The target was RNA 2',3'-cyclic phosphodiesterase from Parcubacteria group, whose sequence here may be one domain of the protein: MKGIVKNRTDRGLKRTFVALHPTPKIRKEIEKLILELSKLNNGIKWISSDDSHLTLHFLGNLNKAQIEKVDSTIKKIIKGFGLVEFAVTDLNAFPNLLYPQVLFLEVEQISGNSIAELQKKIGEKISEMNIYIDHRPWQAHFTLGRVKDFQSLTLIKPKFRVKEFVVRSIALMESVLKAEGSEYKTIKNYRL

The starting binder was a 63-residue minibinder: MKEEVEKIVSKMTKEEARKILKELEKAVLETDPHDQEAMHILNIQLTVFQEFLFGEELAKFRQ

The predicted pose of the binder on its target:
Amino acid sequence: MKGIVKNRTDRGLKRTFVALHPTPKIRKEIEKLILELSKLNNGIKWISSDDSHLTLHFLGNLNKAQIEKVDSTIKKIIKGFGLVEFAVTDLNAFPNLLYPQVLFLEVEQISGNSIAELQKKIGEKISEMNIYIDHRPWQAHFTLGRVKDFQSLTLIKPKFRVKEFVVRSIALMESVLKAEGSEYKTIKNYRL
Amino acid sequence: MKEEVEKIVSKMTKEEARKILKELEKAVLETDPHDQEAMHILNIQLTVFQEFLFGEELAKFRQ
Repeated sequence: MKGIVKNRTDRGLKRTFVALHPTPKIRKEIEKLILELSKLNNGIKWISSDDSHLTLHFLGNLNKAQIEKVDSTIKKIIKGFGLVEFAVTDLNAFPNLLYPQVLFLEVEQISGNSIAELQKKIGEKISEMNIYIDHRPWQAHFTLGRVKDFQSLTLIKPKFRVKEFVVRSIALMESVLKAEGSEYKTIKNYRL
Repeated sequence: MKEEVEKIVSKMTKEEARKILKELEKAVLETDPHDQEAMHILNIQLTVFQEFLFGEELAKFRQ
């Protein structure tokens, strides 16, 4: 360990998650929406559209052996799964639209084998490794931003020219916390 | 978990609940957005505190 940077670990632990990547066209649509919302609202910490993912599992800090086991598990489970297609549907917020804290886009699967069932299957196998996972039913979404200084929001209905996208892979990702925010790296991609 | 938070909040004054709501709002900014469980727990806590503090406004908004 380097010992002088508290928000980063060099002890061989990686803050790991499993995600789906949107297409570049969807990233551009997200970018346009964020730009429009940012003209109407102050006090929101926006996600870069390049950092937008559909998160399947957040695994926390894993060592090398745990990552290798997760890698092996994902490879087995996704064999023959096939391509899937999603559509962006609505803008929403939690806990609600009147006093929001997190803005997000709802996403639904429109074709292919169920990613929700794949996510559940992956989670069940990972939990057998004593890695904590969230067992709640998966809900696809893109986080847009988090409210810093809030009064009320002026929201617009998203008018995506391209709202449908094909997903061809899942990714095992690392999240590195930096002084000014998170940096994301791909550990491995797995073709669907 | 929601019912447990509701029991805790029901014993607070509104002023106490407002202070904790501000701490929860800060926690959202400090939590990894990919940490789905932490964000879910925060969502439950935020929901309960907001209902306690702003329930009438929220009821009108949902109509």

Every structure and every effect on binding described here was computed by a structure prediction model and should be read as a reasonable guess, not a measurement.

The first mutant carried L46F, a change in the middle of the binder's third helix, and it ranked worse than the parent, the name used here for the best design so far. In the parent, L46 lay against the target's P95 and Q101, and F46 was modelled against the same two residues. Around it, the binder's E25 lost its contact with Q101 and H34 lost its contact with F58, while P33 picked up a contact with I47. The new side chain was still hydrophobic, so the likelier problem was its size: a bulkier ring may have fitted less well in this spot. The parent stayed as it was.

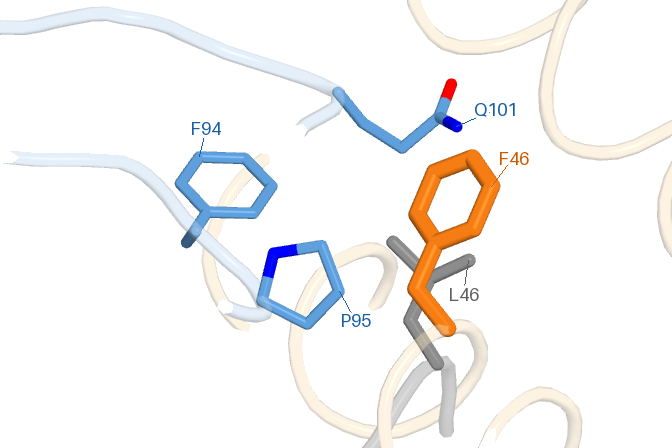
Close-up of L46F, with the old side chain in gray, the new one in orange and the target's F94, P95 and Q101 in blue. The close-ups each come from a single predicted structure, whose polar contacts are dashed; some don't hold up in repeat predictions, and the text doesn't count them.

E57Q, near the C-terminal end of the same helix, left the predicted affinity about unchanged. E57 had made only marginal contact with the target's L98 and Y99, and Q57 sat somewhat more firmly against Y99. Glutamine has nearly the same size as glutamate but no charge, which suggests that the negative charge contributed little here. With no gain to keep, the mutant was set aside.

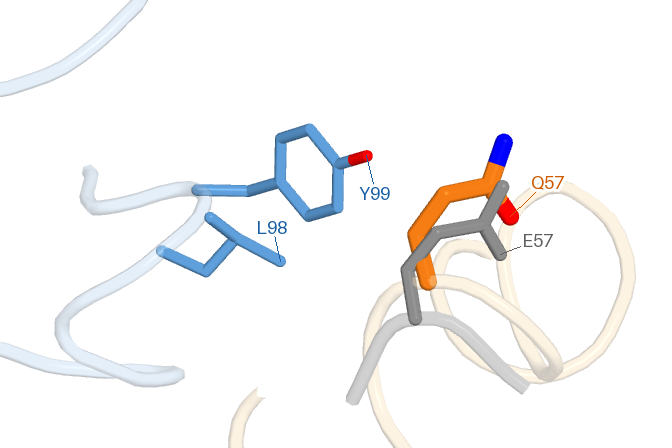
Close-up of E57Q, with the target's L98 and Y99.

F54N replaced an aromatic residue in the C-terminal half of helix 3, and it was predicted to destabilize the complex by a large margin. F54 had rested against the target's Y99. With N54 the model did not settle on a reliable placement of the binder, so no new contacts can be read from it. A plausible reason is that a small, polar amide cannot replace the hydrophobic surface of phenylalanine beside a tyrosine ring. The parent was retained.

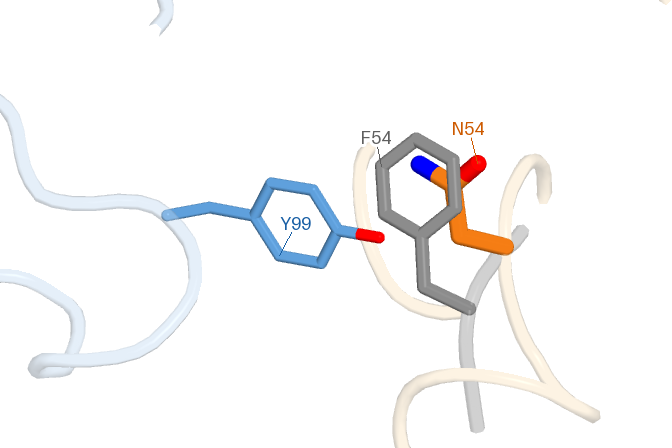
Close-up of F54N, with the target's Y99.

F54L kept position 54 hydrophobic but removed the aromatic ring, and the modelled interaction again became much weaker. The parent's contact between F54 and the target's Y99 could not be compared with a new one, because the predicted pose of this mutant was also unreliable. Since leucine is itself greasy, hydrophobicity alone was apparently not enough, and the flat aromatic ring probably mattered too. This change was not carried forward.

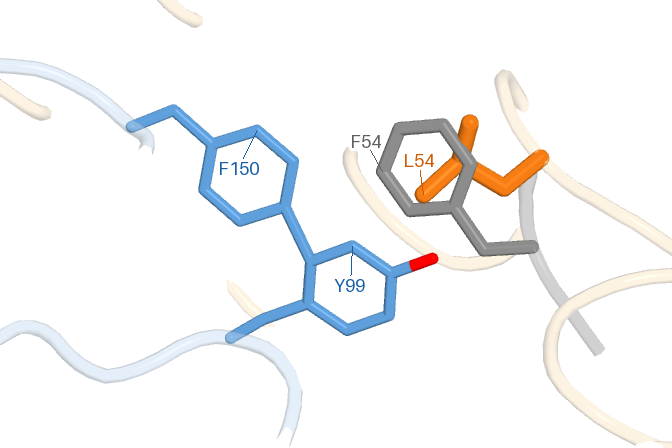
Close-up of F54L, with the target's Y99 and F150.

F54R put a long, positively charged side chain at the same place, and this mutant ranked far below the parent. Once more the contact of F54 with the target's Y99 was the one at stake, and once more the model gave no dependable pose to show what R54 would do instead. Arginine has the length to reach the target, but it brings a charge to a site where the parent offered a hydrophobic ring, and that is the likely cost. The parent remained in place.

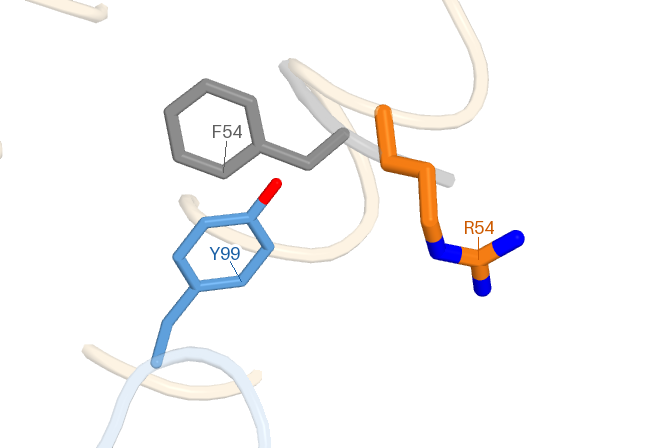
Close-up of F54R, with the mutant laid onto the parent's pose and the target's Y99 drawn.

P33E fell in the loop between helices 2 and 3, and it was predicted to stabilize the complex. P33 had leaned on the target's R146. E33 instead formed a hydrogen bond to the target's T143, and the neighbouring D32 gained a contact with R15. There were small losses as well: V28 no longer lay against R146, although its backbone hydrogen bond to that residue remained, and Q36 lost its contact with T55. The gain probably came from exchanging a side chain that cannot hydrogen-bond for an acidic one in a polar part of the target that also contains a positive charge. This mutant became the new parent, so the changes that follow were made in a binder with E33.

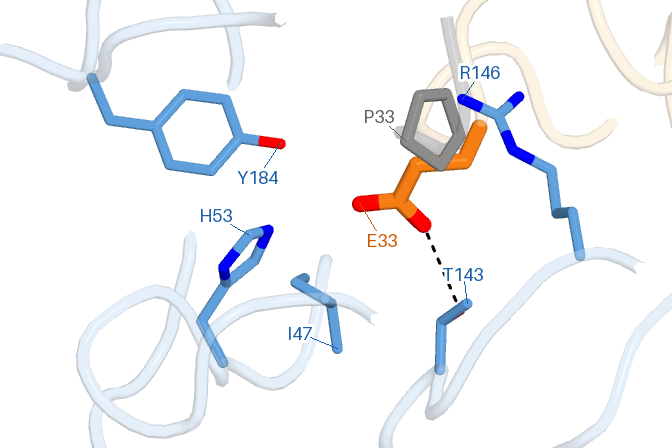
Close-up of P33E, with the target's I47, H53, T143, R146 and Y184.

L46W returned to the middle of helix 3 with the largest natural side chain, and predicted affinity was far lower. In the new parent, L46 touched the target's F94, P95 and Q101. For W46 the model offered no trustworthy pose, so the fate of those contacts is unknown. Taken with the earlier phenylalanine mutant, which was also worse but by less, the result fits the idea that this site has little room for a bulky ring. The parent kept L46.

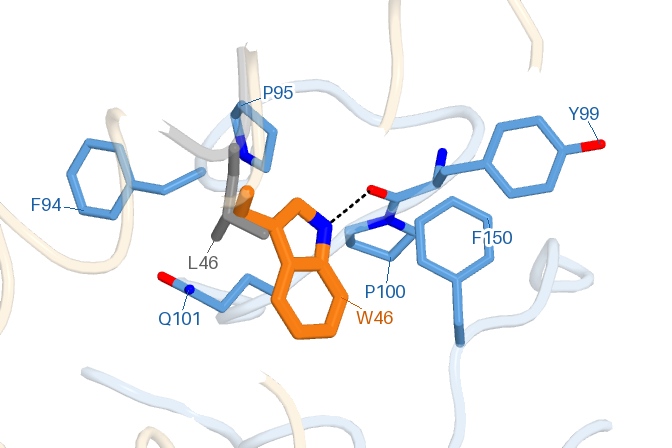
Close-up of L46W, with the target's F94, P95, Y99, P100, Q101 and F150.

F54H tested a smaller, more polar aromatic ring at position 54, and the mutant ranked far worse. F54 had touched both Y99 and F150 of the target, whereas H54 kept only Y99. Several contacts changed elsewhere. E33 formed a salt bridge with R146 and E57 moved against L98 and Y99, but D32 lost F58, L46 lost F94, and E37 lost its backbone hydrogen bond to D134. Histidine does have a ring, so aromaticity alone also seems insufficient; its polarity probably suited this hydrophobic contact poorly. The parent went forward with F54.

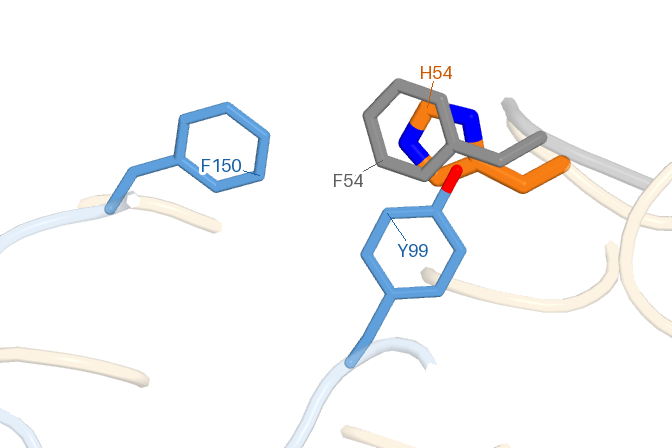
Close-up of F54H, with the target's Y99 and F150.

Q36V altered the first residue of helix 3, and the complex was predicted to be strongly destabilized. In the parent, the side chain of Q36 formed a hydrogen bond to the backbone of the target's T55, while the backbone of Q36 formed another to R136. The mutant's pose was too uncertain to show whether either survived. Valine cannot make the side-chain hydrogen bond, and putting a hydrophobic group in this polar setting may have been unfavorable. Q36 was kept.

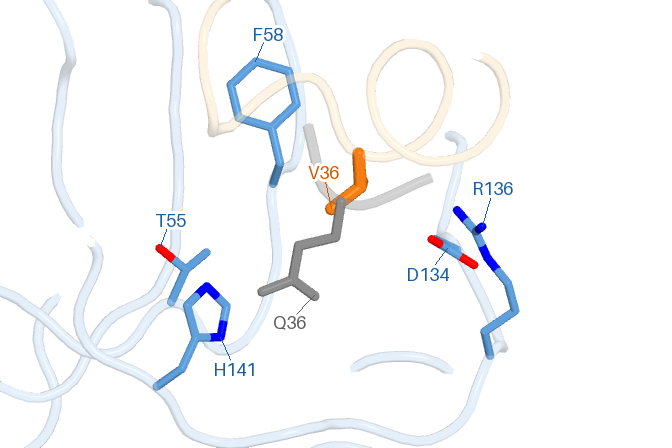
Close-up of Q36V, with the target's T55, F58, D134, R136 and H141.

N43E placed a negative charge on the face of helix 3 that meets the target, and the modelled interaction became much weaker. Both N43 and E43 touched the target's F94, so the direct contact was not lost. Away from the site, the binder's D32 lost its contact with F58. The probable difference is that a charged carboxylate is less comfortable against a phenylalanine ring than a neutral amide is. The parent was unchanged.

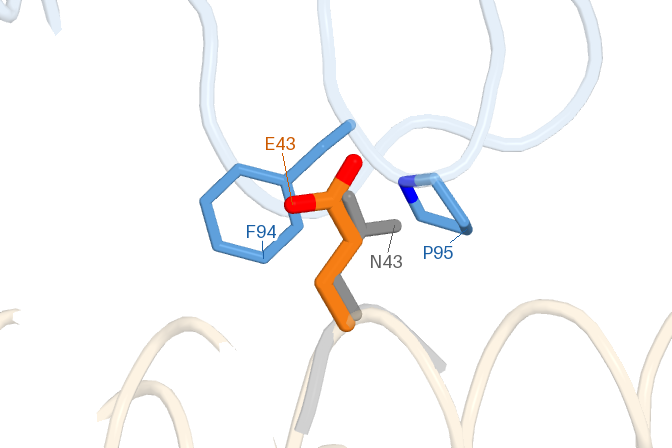
Close-up of N43E, with the target's F94 and P95.

H34N changed the loop residue next to E33, and this mutant ranked better than its parent. H34 had touched the target's F17, H53, T55, F58 and Y184, with a hydrogen bond to H53. The shorter N34 stayed against F17, T55 and F58, kept the hydrogen bond to H53, and added hydrogen bonds to T55 and Y184. The binder's Q36 also regained its contact with T55. A compact amide, able to both donate and accept hydrogen bonds, probably suited this mixed polar and aromatic pocket better than the larger imidazole ring. The mutant became the parent, now carrying E33 and N34 together.

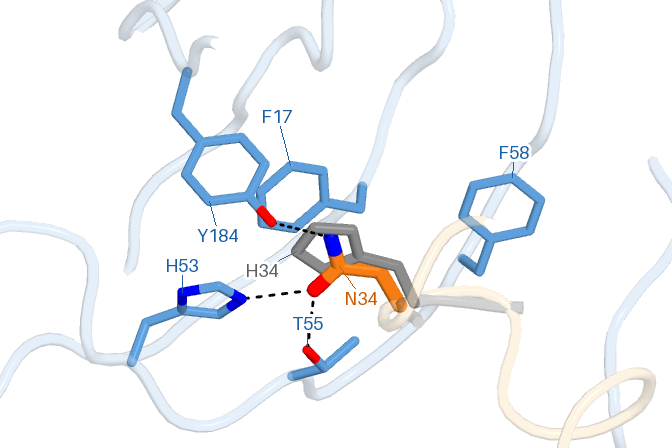
Close-up of H34N, with the target's F17, H53, T55, F58 and Y184.

T31V, at the start of the same loop, made essentially no difference to the predicted ranking. The parent's T31 met the target through a backbone hydrogen bond to R146, and V31 made the same one. The two side chains are similar in size, and because the bond comes from the backbone, losing threonine's hydroxyl group appears to have cost little. T31 stayed in the parent.

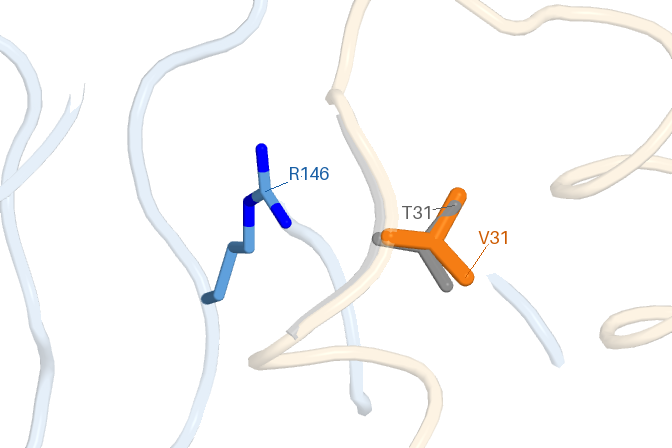
Close-up of T31V, with the target's R146.

E37D shortened an acidic side chain near the start of helix 3, and predicted affinity held about level. E37 had a hydrogen bond to the target's Y132, contacts with Y132 and D134, and a backbone hydrogen bond to D134. D37 preserved all of these, though its negative charge now came close to that of D134. Keeping the acidic group was presumably enough to keep the interaction with Y132. The parent was not replaced.

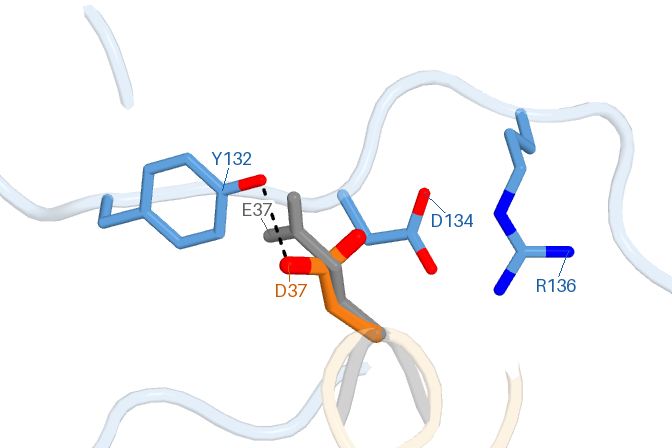
Close-up of E37D, with the target's Y132, D134 and R136.

F61R affected the last stretch of helix 3, and the mutant ranked worse. F61 had covered the target's L97 and L98, while R61 found no lasting contact with the target. The binder's E57 partly filled in, with a hydrogen bond and a closer contact to Y99, but the prediction still came out lower. Exchanging a hydrophobic ring for a charged, flexible chain probably gave up useful contact with two leucines. F61 was retained.

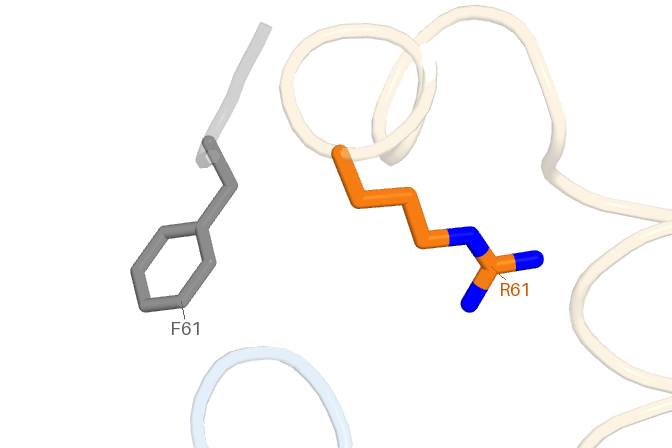
Close-up of F61R, with the old binder laid onto the new pose and no target residue close enough to be drawn.

L58M, one helical turn earlier, was predicted to destabilize the complex, though not drastically. L58 had lain against the target's L98; M58 touched both L98 and Y99, but the nearby F61 lost its contact with L97. The contacts at position 58 itself do not explain the drop, since the new side chain reached more of the target than the old one. Methionine's greater flexibility is one possible cause, but only a tentative one. The parent kept L58.

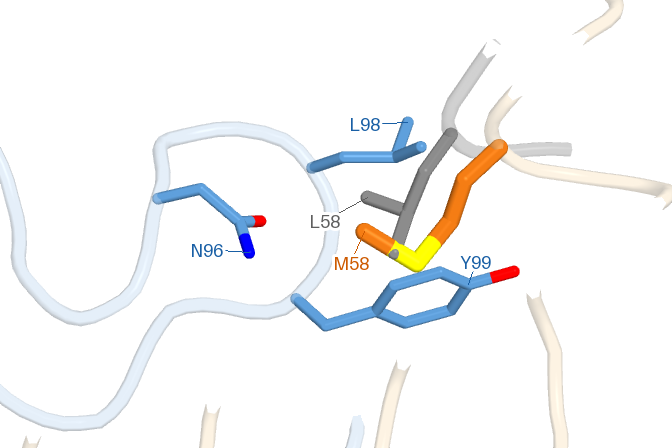
Close-up of L58M, with the target's N96, L98 and Y99.

V28D introduced an acidic residue near the end of helix 2, and the modelled interaction became far weaker. V28 had met the target's R146 through a backbone hydrogen bond, and D28 formed a salt bridge with that same arginine. The binder, however, shifted its whole pose. N43 gained contacts with Q101 and R146 and T47 gained one with P95, while E25 lost Q101 and F150 and L29 lost R146. The new charge pair evidently did not make up for the overall change, perhaps because it favored a different placement of the binder. The change was not adopted.

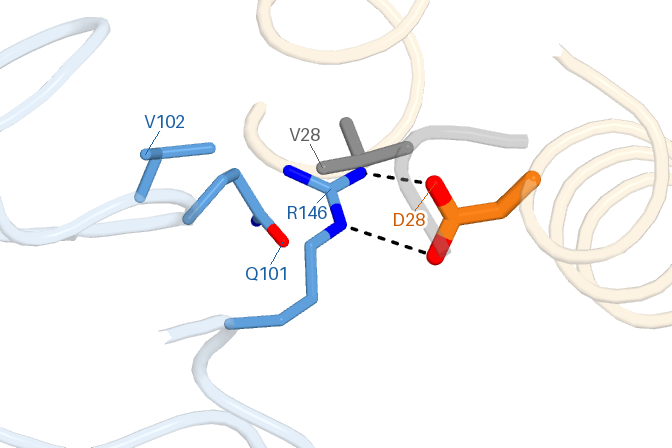
Close-up of V28D, with the target's Q101, V102 and R146.

Q36N shortened the side chain at the start of helix 3 while keeping its amide, and the mutant ranked about the same as the parent. Q36 had used its side chain for a hydrogen bond to the backbone of the target's T55 and its backbone for one to R136. N36 kept only the backbone bond to R136. The side chain's link to T55 therefore seems to have been worth little on its own, and the polar character shared by the two residues may matter more. The parent stood.

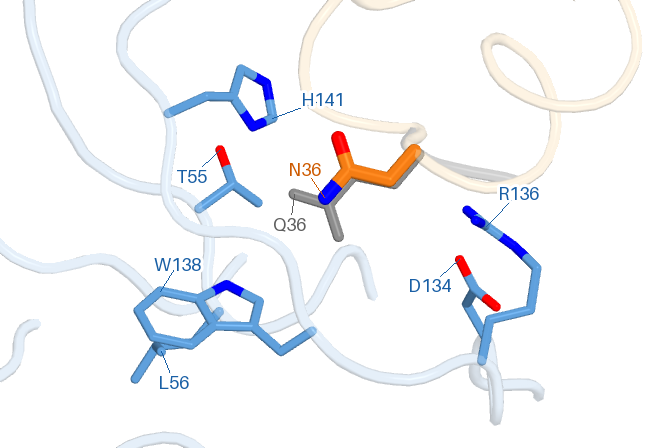
Close-up of Q36N, with the target's T55, L56, D134, R136, W138 and H141.

The best design was therefore the starting binder with P33E+H34N, which was predicted to bind far better than the start: MKEEVEKIVSKMTKEEARKILKELEKAVLETDENDQEAMHILNIQLTVFQEFLFGEELAKFRQ

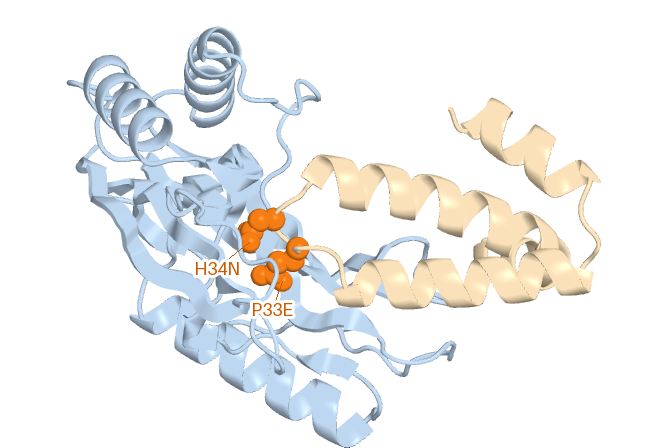
The whole complex of this design, with the target in pale blue, the binder in pale orange and the side chains that differ from the start shown as orange spheres.

The predictions favor a binder that meets this target with two different surfaces. The first is the loop between helices 2 and 3, which faces a polar region holding the target's R15, H53, T55, T143, R146 and Y184. Here the model preferred an acidic residue at position 33 and a compact amide at 34. D32, which was never varied, formed a salt bridge with R15 in the best design. Not every acid near R146 helped, since V28D formed a salt bridge with it and still ranked far worse. Position 31 tolerated valine, in keeping with its contact through the backbone.

The second surface is helix 3. Its beginning favored polar side chains: glutamine or asparagine at 36, but not valine, and either acid at 37. Further along it meets the target's F94 to Y99 and F150, where hydrophobic fit dominated. Position 54 was the most demanding of those tested, as only phenylalanine was acceptable and asparagine, leucine, arginine and histidine were all much worse. Position 46 favored leucine over larger aromatic rings, 43 favored a neutral amide over an acid, and 61 favored phenylalanine over arginine. Leucine was preferred to methionine at 58, for reasons that remain unclear, while 57 accepted either glutamate or glutamine. The changes to avoid are thus charges set against the hydrophobic patch, extra bulk at 46, and any loss of the phenylalanine at 54.